# A minibinder on the surface of a Hadarchaeia metalloprotease

The surface covered by this binder was a largely nonpolar patch, formed by two helices and neighbouring loops, with charged residues around its rim. It belonged to a metalloprotease from unclassified Candidatus Hadarchaeia, and the sequence used may represent a single domain.

Target sequence: MNLKLKRDGLRAIDGHALKNFPRECCGLLLGKFGKNVIEVEEVVEAENVLGSPVAFEVDAELVFKAIKRAEKSGLELVGIYHSHPNIAAYVSSRDSEIMKLWQGFAWLIVSAAKERVVERKAYMPKDGEIGELEIAVM

Starting minibinder, 72 residues: MTEEELLEEIEKKAKRGDERYISFAVLALKLRRKNKKKLEKVKELIEKNKKYLNEEQRKLLESYVKEVEESQ

This is the structural model for those sequences.
Amino acid sequence: MNLKLKRDGLRAIDGHALKNFPRECCGLLLGKFGKNVIEVEEVVEAENVLGSPVAFEVDAELVFKAIKRAEKSGLELVGIYHSHPNIAAYVSSRDSEIMKLWQGFAWLIVSAAKERVVERKAYMPKDGEIGELEIAVM
Amino acid sequence: MTEEELLEEIEKKAKRGDERYISFAVLALKLRRKNKKKLEKVKELIEKNKKYLNEEQRKLLESYVKEVEESQ
């Protein structure tokens, strides 16, 4: 299964991660669920309400507004992203706890150094497990 | 989508085995935490649909419900 993103969408995510370095950034992915692909059409940047380099949380009102916005465009919430400042793009124990609440959504983690994103990995929590997704750029 | 439509989506997703209802349920709890009557409706919906969750997911939702109630 693939997570497909536009180059402009990836550029926006990377820029968001670098702007917030050394704090974790987060945001929402809007698009469409396909049979073997999750297509990202829009990236919604969020404020990490925790302001932490090792944890993040997205405001519930923002999530609800994003779902409403997606409906108006014929899209749906398909995933979440967050950054790992100076940490590899692996699923930490804290990430795993949050992902348990986000079953069936794509999850993009970007590892950021001070001046560049060094790694991107995508995951999908499903059926109580966390699988890796391939990233495809459109 | 209204908050009422969110509750309808939760039930629809749960009945068809769409695990995404878990995050929608958490969202509904967070949005309604300051209105006791509306919060109780979400709690009832979660209870009605608990059979679609495994043990780990049930414990997770139950702990989150308690956390929201204690923040009142």

The binder's second helix lay across the patch, from the target's Ala60, Val63, Phe64 and Ile67 to its Leu101, Trp102 and Phe105. The binder's N-terminal region and fourth helix supplied flanking contacts.

All structures and binding changes here were computed by a predictive model, and none was measured. Each step made one or two replacements in the baseline, the best design up to that point.

## 1. Glu62→Asp

Glu62, in the binder's fourth helix, had no lasting contact with the target. The Glu62→Asp variant was predicted to keep roughly the baseline's affinity, and was not adopted. Aspartate also stayed clear of the target and preserved the charge, so the interface probably saw little difference.

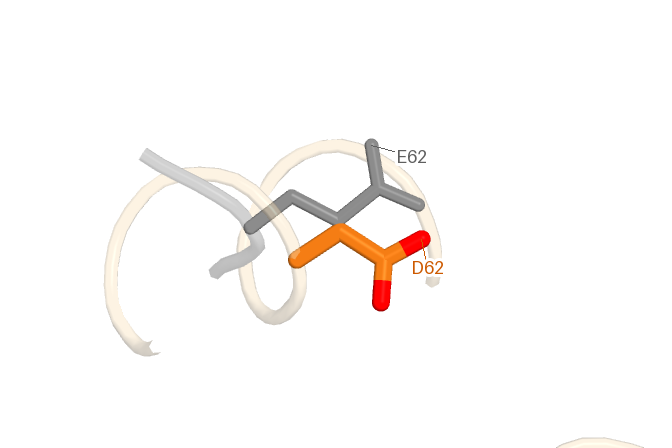
Glu62→Asp, with the old side chain gray and the new one orange; target residues, blue in other close-ups, are too distant to appear. These views use one predicted model apiece and draw its polar contacts as dashes; the text goes by what most predictions agree on, which may be fewer bonds.

## 2. Ser23→Gly + Leu27→Ala

In the second helix, Ser23 touched the target's Trp102 and shared a backbone hydrogen bond with its Leu101, while Leu27 rested against target Ala60, Val63 and Phe64. In the model, the pair likely made a looser binder. Gly23 kept the hydrogen bond but left Trp102, Ala27 only grazed Ala60 and Val63, and the binder's Met1 lost Phe64. Reduced nonpolar packing was the probable cost, though it could not be assigned to either replacement.

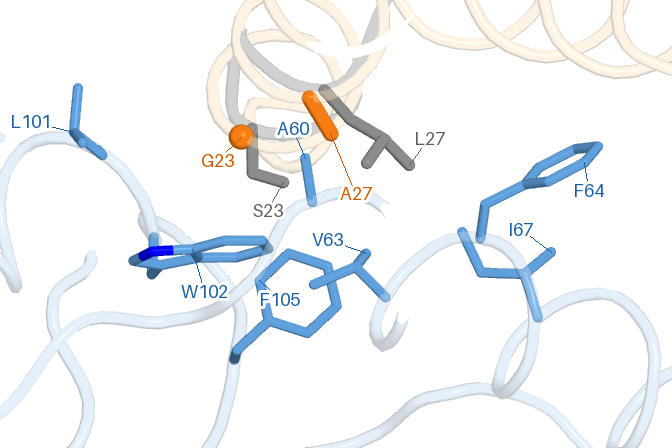
Ser23→Gly + Leu27→Ala, with target Ala60, Val63, Phe64, Leu101 and Trp102.

## 3. Gln57→Leu

Gln57, in the fourth helix, made no consistent target contact. Introduced into the baseline, Gln57→Leu produced a large loss in predicted binding. The binder could no longer be placed reliably, a result the original contacts did not explain.

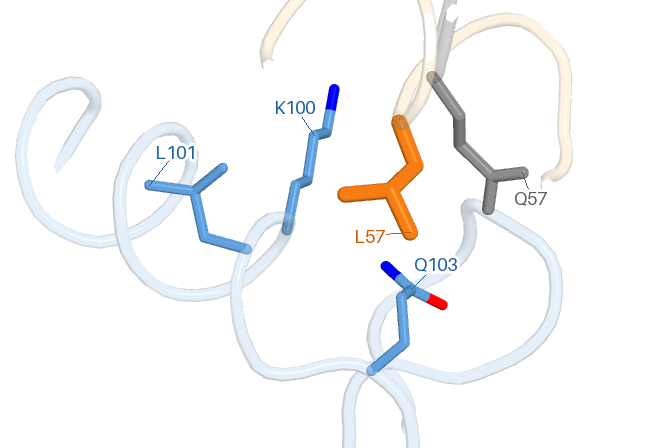
Gln57→Leu, with target Lys100, Leu101 and Gln103.

## 4. Glu19→Lys + Leu27→Ser

Glu19, in the second helix, touched the target's Gln103, Lys126 and Asp127, hydrogen bonding to the Asp127 backbone despite their like charges. Leu27 covered target Ala60, Val63 and Phe64. Together the replacements sharply lowered predicted affinity, leaving no dependable pose. A small polar serine seemed poorly suited to leucine's nonpolar site, but the lysine may also have contributed.

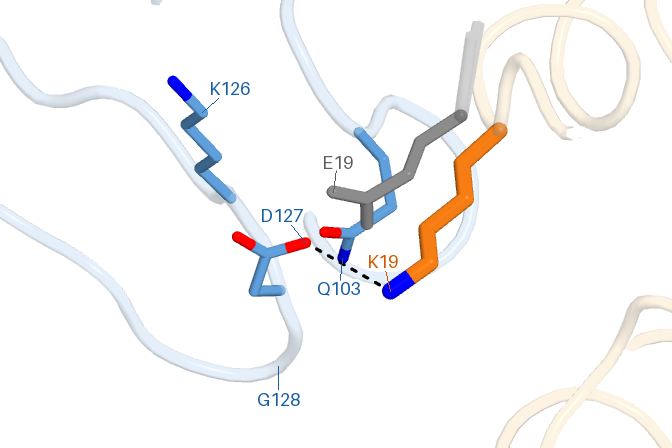
Glu19→Lys, with target Gln103, Lys126, Asp127 and Gly128.

## 5. Arg20→His + Phe24→Val

The binder's Arg20 lay along target Phe33, Gly104 and Phe105 and formed a salt bridge with Glu76. A turn along the helix, Phe24 met target Ile67 and Phe105. The computed effect on binding was a large reduction, and the docking became uncertain. Both new side chains were shorter and may have fallen short of the surface around Phe105.

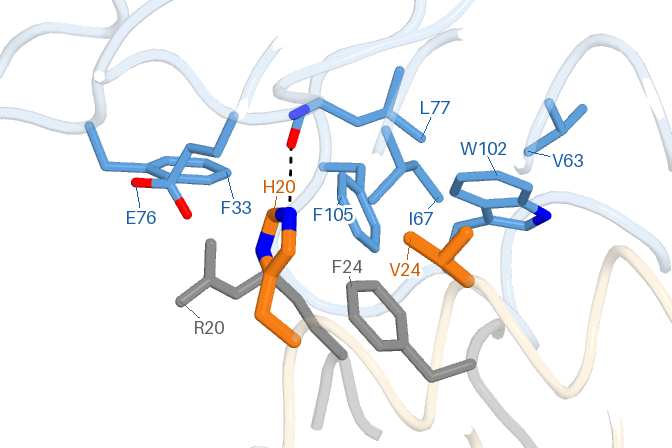
Arg20→His + Phe24→Val, with target Phe33, Ile67, Glu76 and Phe105.

## 6. Met1→Phe

The binder's Met1 leaned on target Phe64, Ile67 and Glu71, its backbone hydrogen bonded to that glutamate. Computationally, the variant bound far less favorably than the baseline. No trustworthy pose emerged; perhaps a rigid ring could not follow the target helix as flexible methionine had.

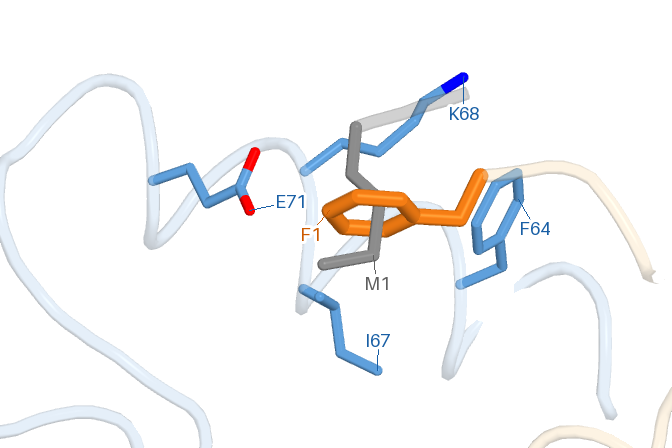
Met1→Phe laid onto the earlier design's pose, with target Phe64, Ile67, Lys68 and Glu71.

## 7. Glu19→Pro

Glu19 contacted the target's Gln103, Lys126 and Asp127. The proline variant was expected to retain about the same affinity, and the baseline stood. Pro19 touched target Gln103, Gly104 and Lys126 without bonding to Asp127, and the binder's Ser23 lost target Trp102. Either the hydrogen bond was worth little, or relief of charge repulsion offset its loss.

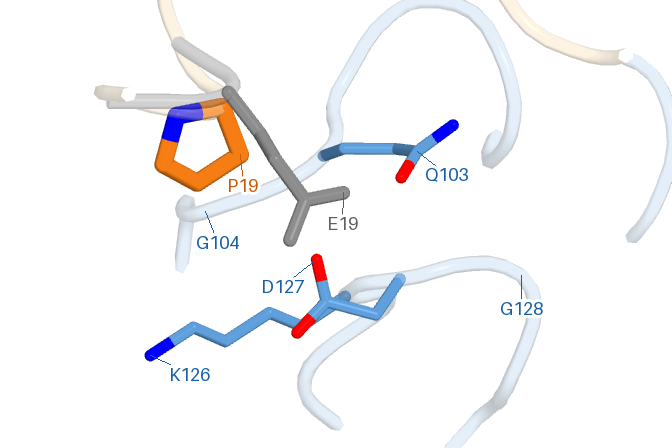
Glu19→Pro, with target Gln103, Gly104, Lys126 and Asp127.

## 8. Ser23→Ile

Ser23 touched target Trp102 and bonded to target Leu101, backbone to backbone. As modelled, isoleucine likely made the binder neither tighter nor looser, and it was not kept. Ile23 nestled against Leu101, Trp102 and Phe105, but the hydrogen bond disappeared, suggesting a roughly even trade.

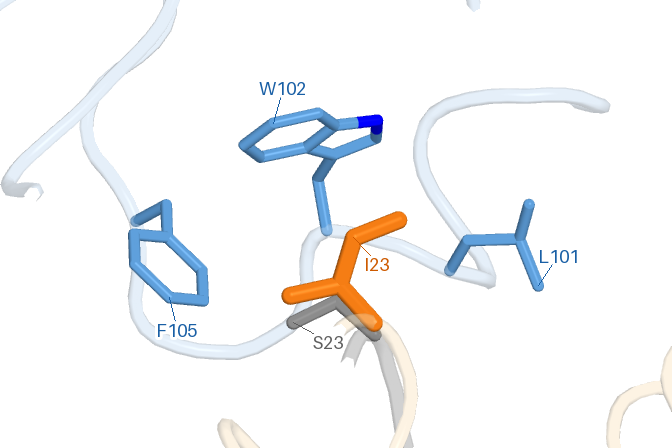
Ser23→Ile, with target Leu101, Trp102 and Phe105.

## 9. Phe24→Met

The ring of Phe24 spanned the target's Ile67 and Phe105. Placed in the baseline, methionine produced a loss in predicted binding. Met24 found no stable target contact, so hydrophobicity alone seemed insufficient without the ring's breadth and rigidity.

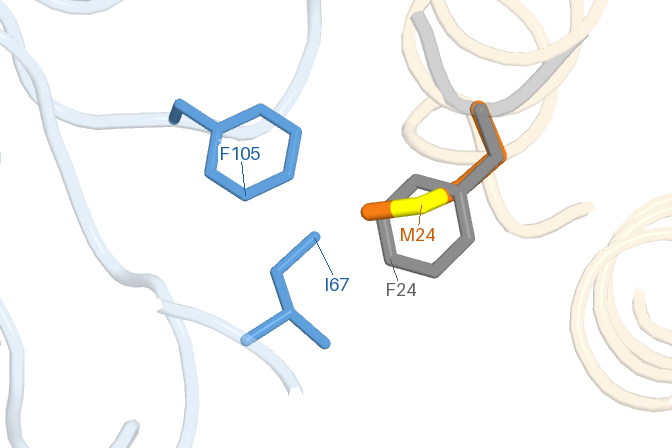
Phe24→Met, with target Ile67 and Phe105.

## 10. Ser23→Val + Phe24→Tyr

Ser23 engaged target Leu101 and Trp102, and Phe24 engaged target Ile67 and Phe105. The pair raised predicted affinity and became the new baseline.

Val23 gave up the backbone hydrogen bond and packed against Leu101, Trp102 and Phe105. Tyr24 preserved the ring's contacts, and the binder's Val26 now reached Leu101 as well. Compact valine may have let the helix settle more closely than isoleucine had, but neither replacement was tested alone, so the credit belonged to the pair.

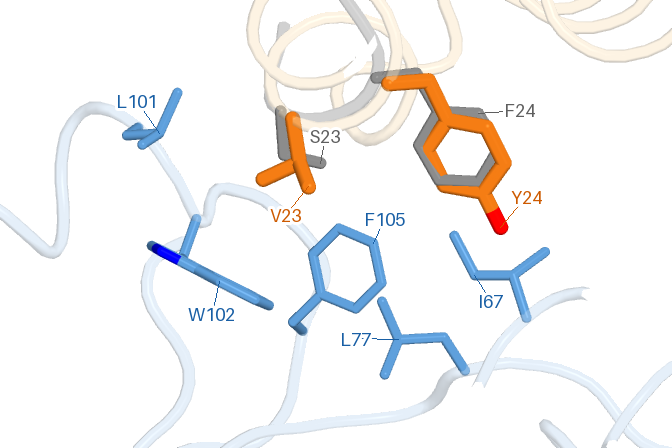
Ser23→Val + Phe24→Tyr, with target Ile67, Leu77, Leu101, Trp102 and Phe105.

## 11. Glu19→Gln

In the new baseline, Glu19 touched target Gln103 and bonded to the backbone of Asp127, still near its negative charge. The predicted effect of glutamine was neutral, and glutamate stayed. Gln19 kept those contacts and also bonded to the Asp127 side chain, while the binder's Tyr24 lost target Phe105. Better polar pairing at the rim apparently bought little, perhaps because water competed for the same groups.

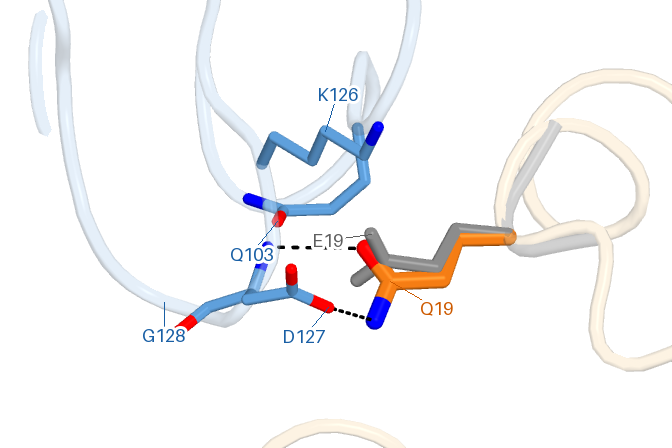
Glu19→Gln, with target Gln103, Lys126, Asp127 and Gly128.

## 12. Ala14→Ile

Ala14, in the binder's first helix, had no persistent contact with the target. In the calculation, the binder carrying Ala14→Ile bound far more favorably than the baseline, and it was carried forward.

Ile14 remained outside the interface too. Elsewhere, the binder's Ile22 gained target Gln103, and its Arg20 lost the salt bridge to target Glu76. These shifts hardly accounted for the size of the gain. The larger side chain may have improved packing within the binder and steadied the second helix, though that was conjecture.

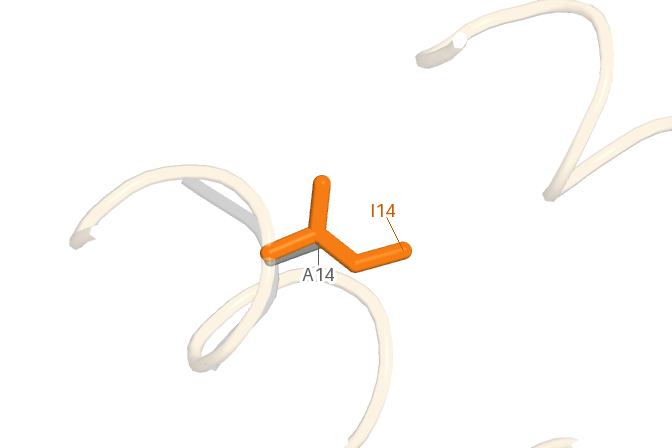
Ala14→Ile, with no target residue near enough to be drawn.

## 13. Ile22→Val + Leu27→Phe

Ile22 lay against target Leu101 and Gln103, and Leu27 against target Ala60, Val63 and Phe64. The variant was predicted to lose a great deal of affinity. Val22 retained only Leu101, Phe27 exchanged Phe64 for target Trp102, and the binder's Met1 also came off Phe64. The binder's Arg20 regained its salt bridge and Glu19 reached target Lys126, without making up the difference. Poorer coverage of Phe64 was a plausible cause, although shortening residue 22 could also have mattered.

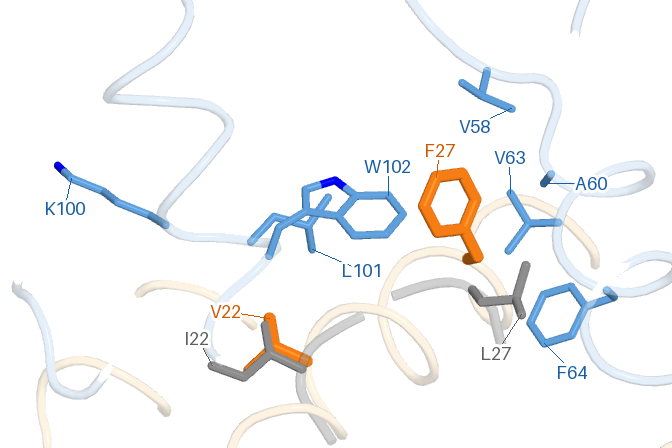
Ile22→Val + Leu27→Phe, with target Ala60, Val63, Phe64, Leu101 and Trp102.

## 14. Glu19→Phe

Glu19 still met target Gln103 and the Asp127 backbone. By prediction, phenylalanine likely made the binder looser than the baseline. Phe19 touched only Gln103. Proline had shed the same hydrogen bond harmlessly in an earlier baseline, so the likelier problem was a large nonpolar ring at a polar edge.

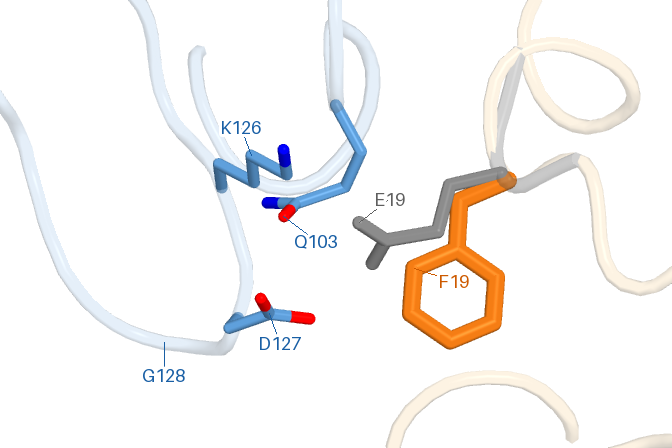
Glu19→Phe, with target Gln103, Lys126, Asp127 and Gly128.

## 15. Glu3→Ile + Leu27→Lys

Glu3, in the first helix, touched target Phe64, which Leu27 also covered along with Ala60 and Val63. Introduced together, the replacements produced a severe loss in computed binding, with no well-defined complex. Burying lysine's charge on that nonpolar surface would probably be costly, but its effect was not separated from the isoleucine's.

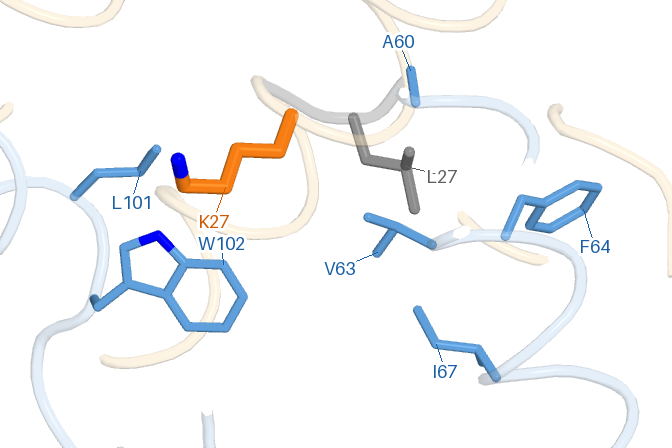
Leu27→Lys laid onto the earlier design's pose, with target Ala60, Val63, Phe64 and Trp102.

## 16. Val23→Gly

Val23 sat among the target's Leu101, Trp102 and Phe105. Removing its side chain lowered the modelled affinity. Gly23 recovered the backbone hydrogen bond to Leu101 but lost the packing. The binder's Met1, Arg20 and Leu60 picked up contacts with target Glu71, Glu76 and Leu101, respectively. These apparently could not offset the vacated space, and glycine may also have loosened the helix.

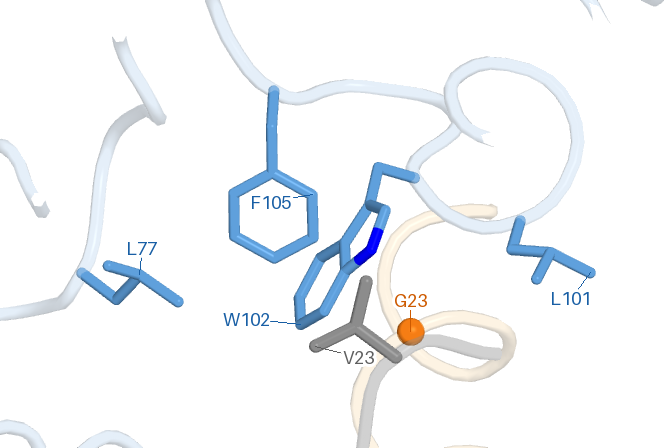
Val23→Gly, with target Leu77, Leu101, Trp102 and Phe105.

## 17. Leu60→Asn

The binder's Leu60, in the fourth helix, rested on target Lys100. Judged against the baseline, the predicted effect was a reduction in binding. Asn60 made no sustained target contact, although the binder's Arg20 again paired with target Glu76. Leucine probably suited the aliphatic stem of Lys100 better than a short amide did.

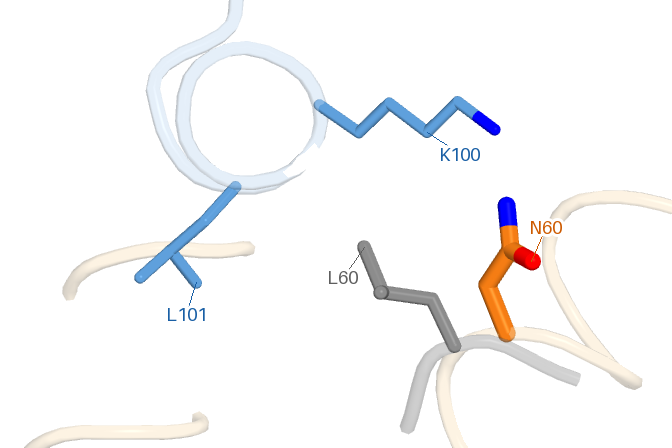
Leu60→Asn, with target Lys100 and Leu101.

## 18. Val23→Phe + Lys30→Phe

Val23 contacted target Leu101, Trp102 and Phe105, while Lys30, farther along the second helix, touched target Ala60. Computationally, this variant bound much less favorably than the baseline, and its placement was unreliable. A ring at position 23 may have overfilled the site, but the replacement at 30 could not be excluded as the cause.

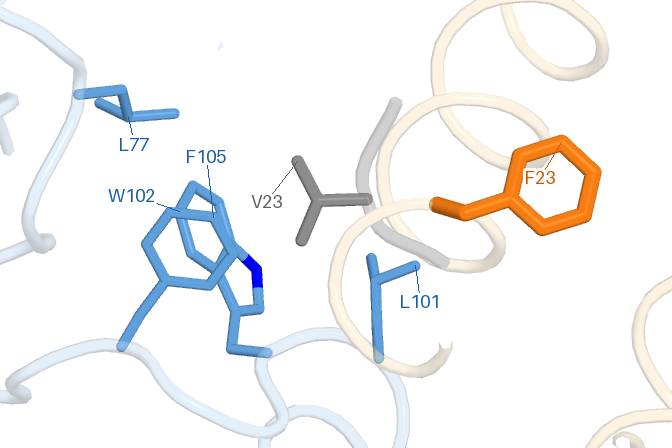
Val23→Phe laid onto the earlier design's pose, with target Leu77, Leu101, Trp102 and Phe105.

## The final design and what the target wanted

The best design came from step 12 and carried Ala14→Ile + Ser23→Val + Phe24→Tyr. It was predicted to bind far better than the start, with a confidently modelled interface.

Final sequence: MTEEELLEEIEKKIKRGDERYIVYAVLALKLRRKNKKKLEKVKELIEKNKKYLNEEQRKLLESYVKEVEESQ

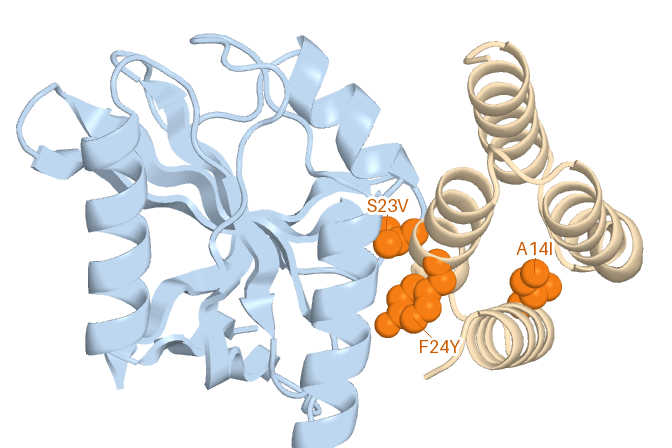
The whole final complex, with the target pale blue, the binder pale orange and side chains that differ from the start as orange spheres.

The predictions favored a closely fitted nonpolar face on the binder's second helix. That meant valine at 23 against target Leu101, Trp102 and Phe105, paired with an aromatic tyrosine at 24 against Ile67, and leucine at 27 over Ala60, Val63 and Phe64. Around this core, they favored the binder's flexible Met1 and aliphatic Leu60. Away from the interface, isoleucine at 14 and glutamine at 57 mattered greatly.

Polar contacts seemed more negotiable. The binder's Arg20 stayed against the target loops without needing its salt bridge, and position 19 accepted glutamate, glutamine or proline. The predictions argued against phenylalanine at binder positions 1 and 19, glycine at 23, methionine at 24, leucine at 57 and asparagine at 60. On the weaker evidence of paired replacements, they also discouraged a bulky ring at 23 and small, polar, charged or aromatic side chains at 27.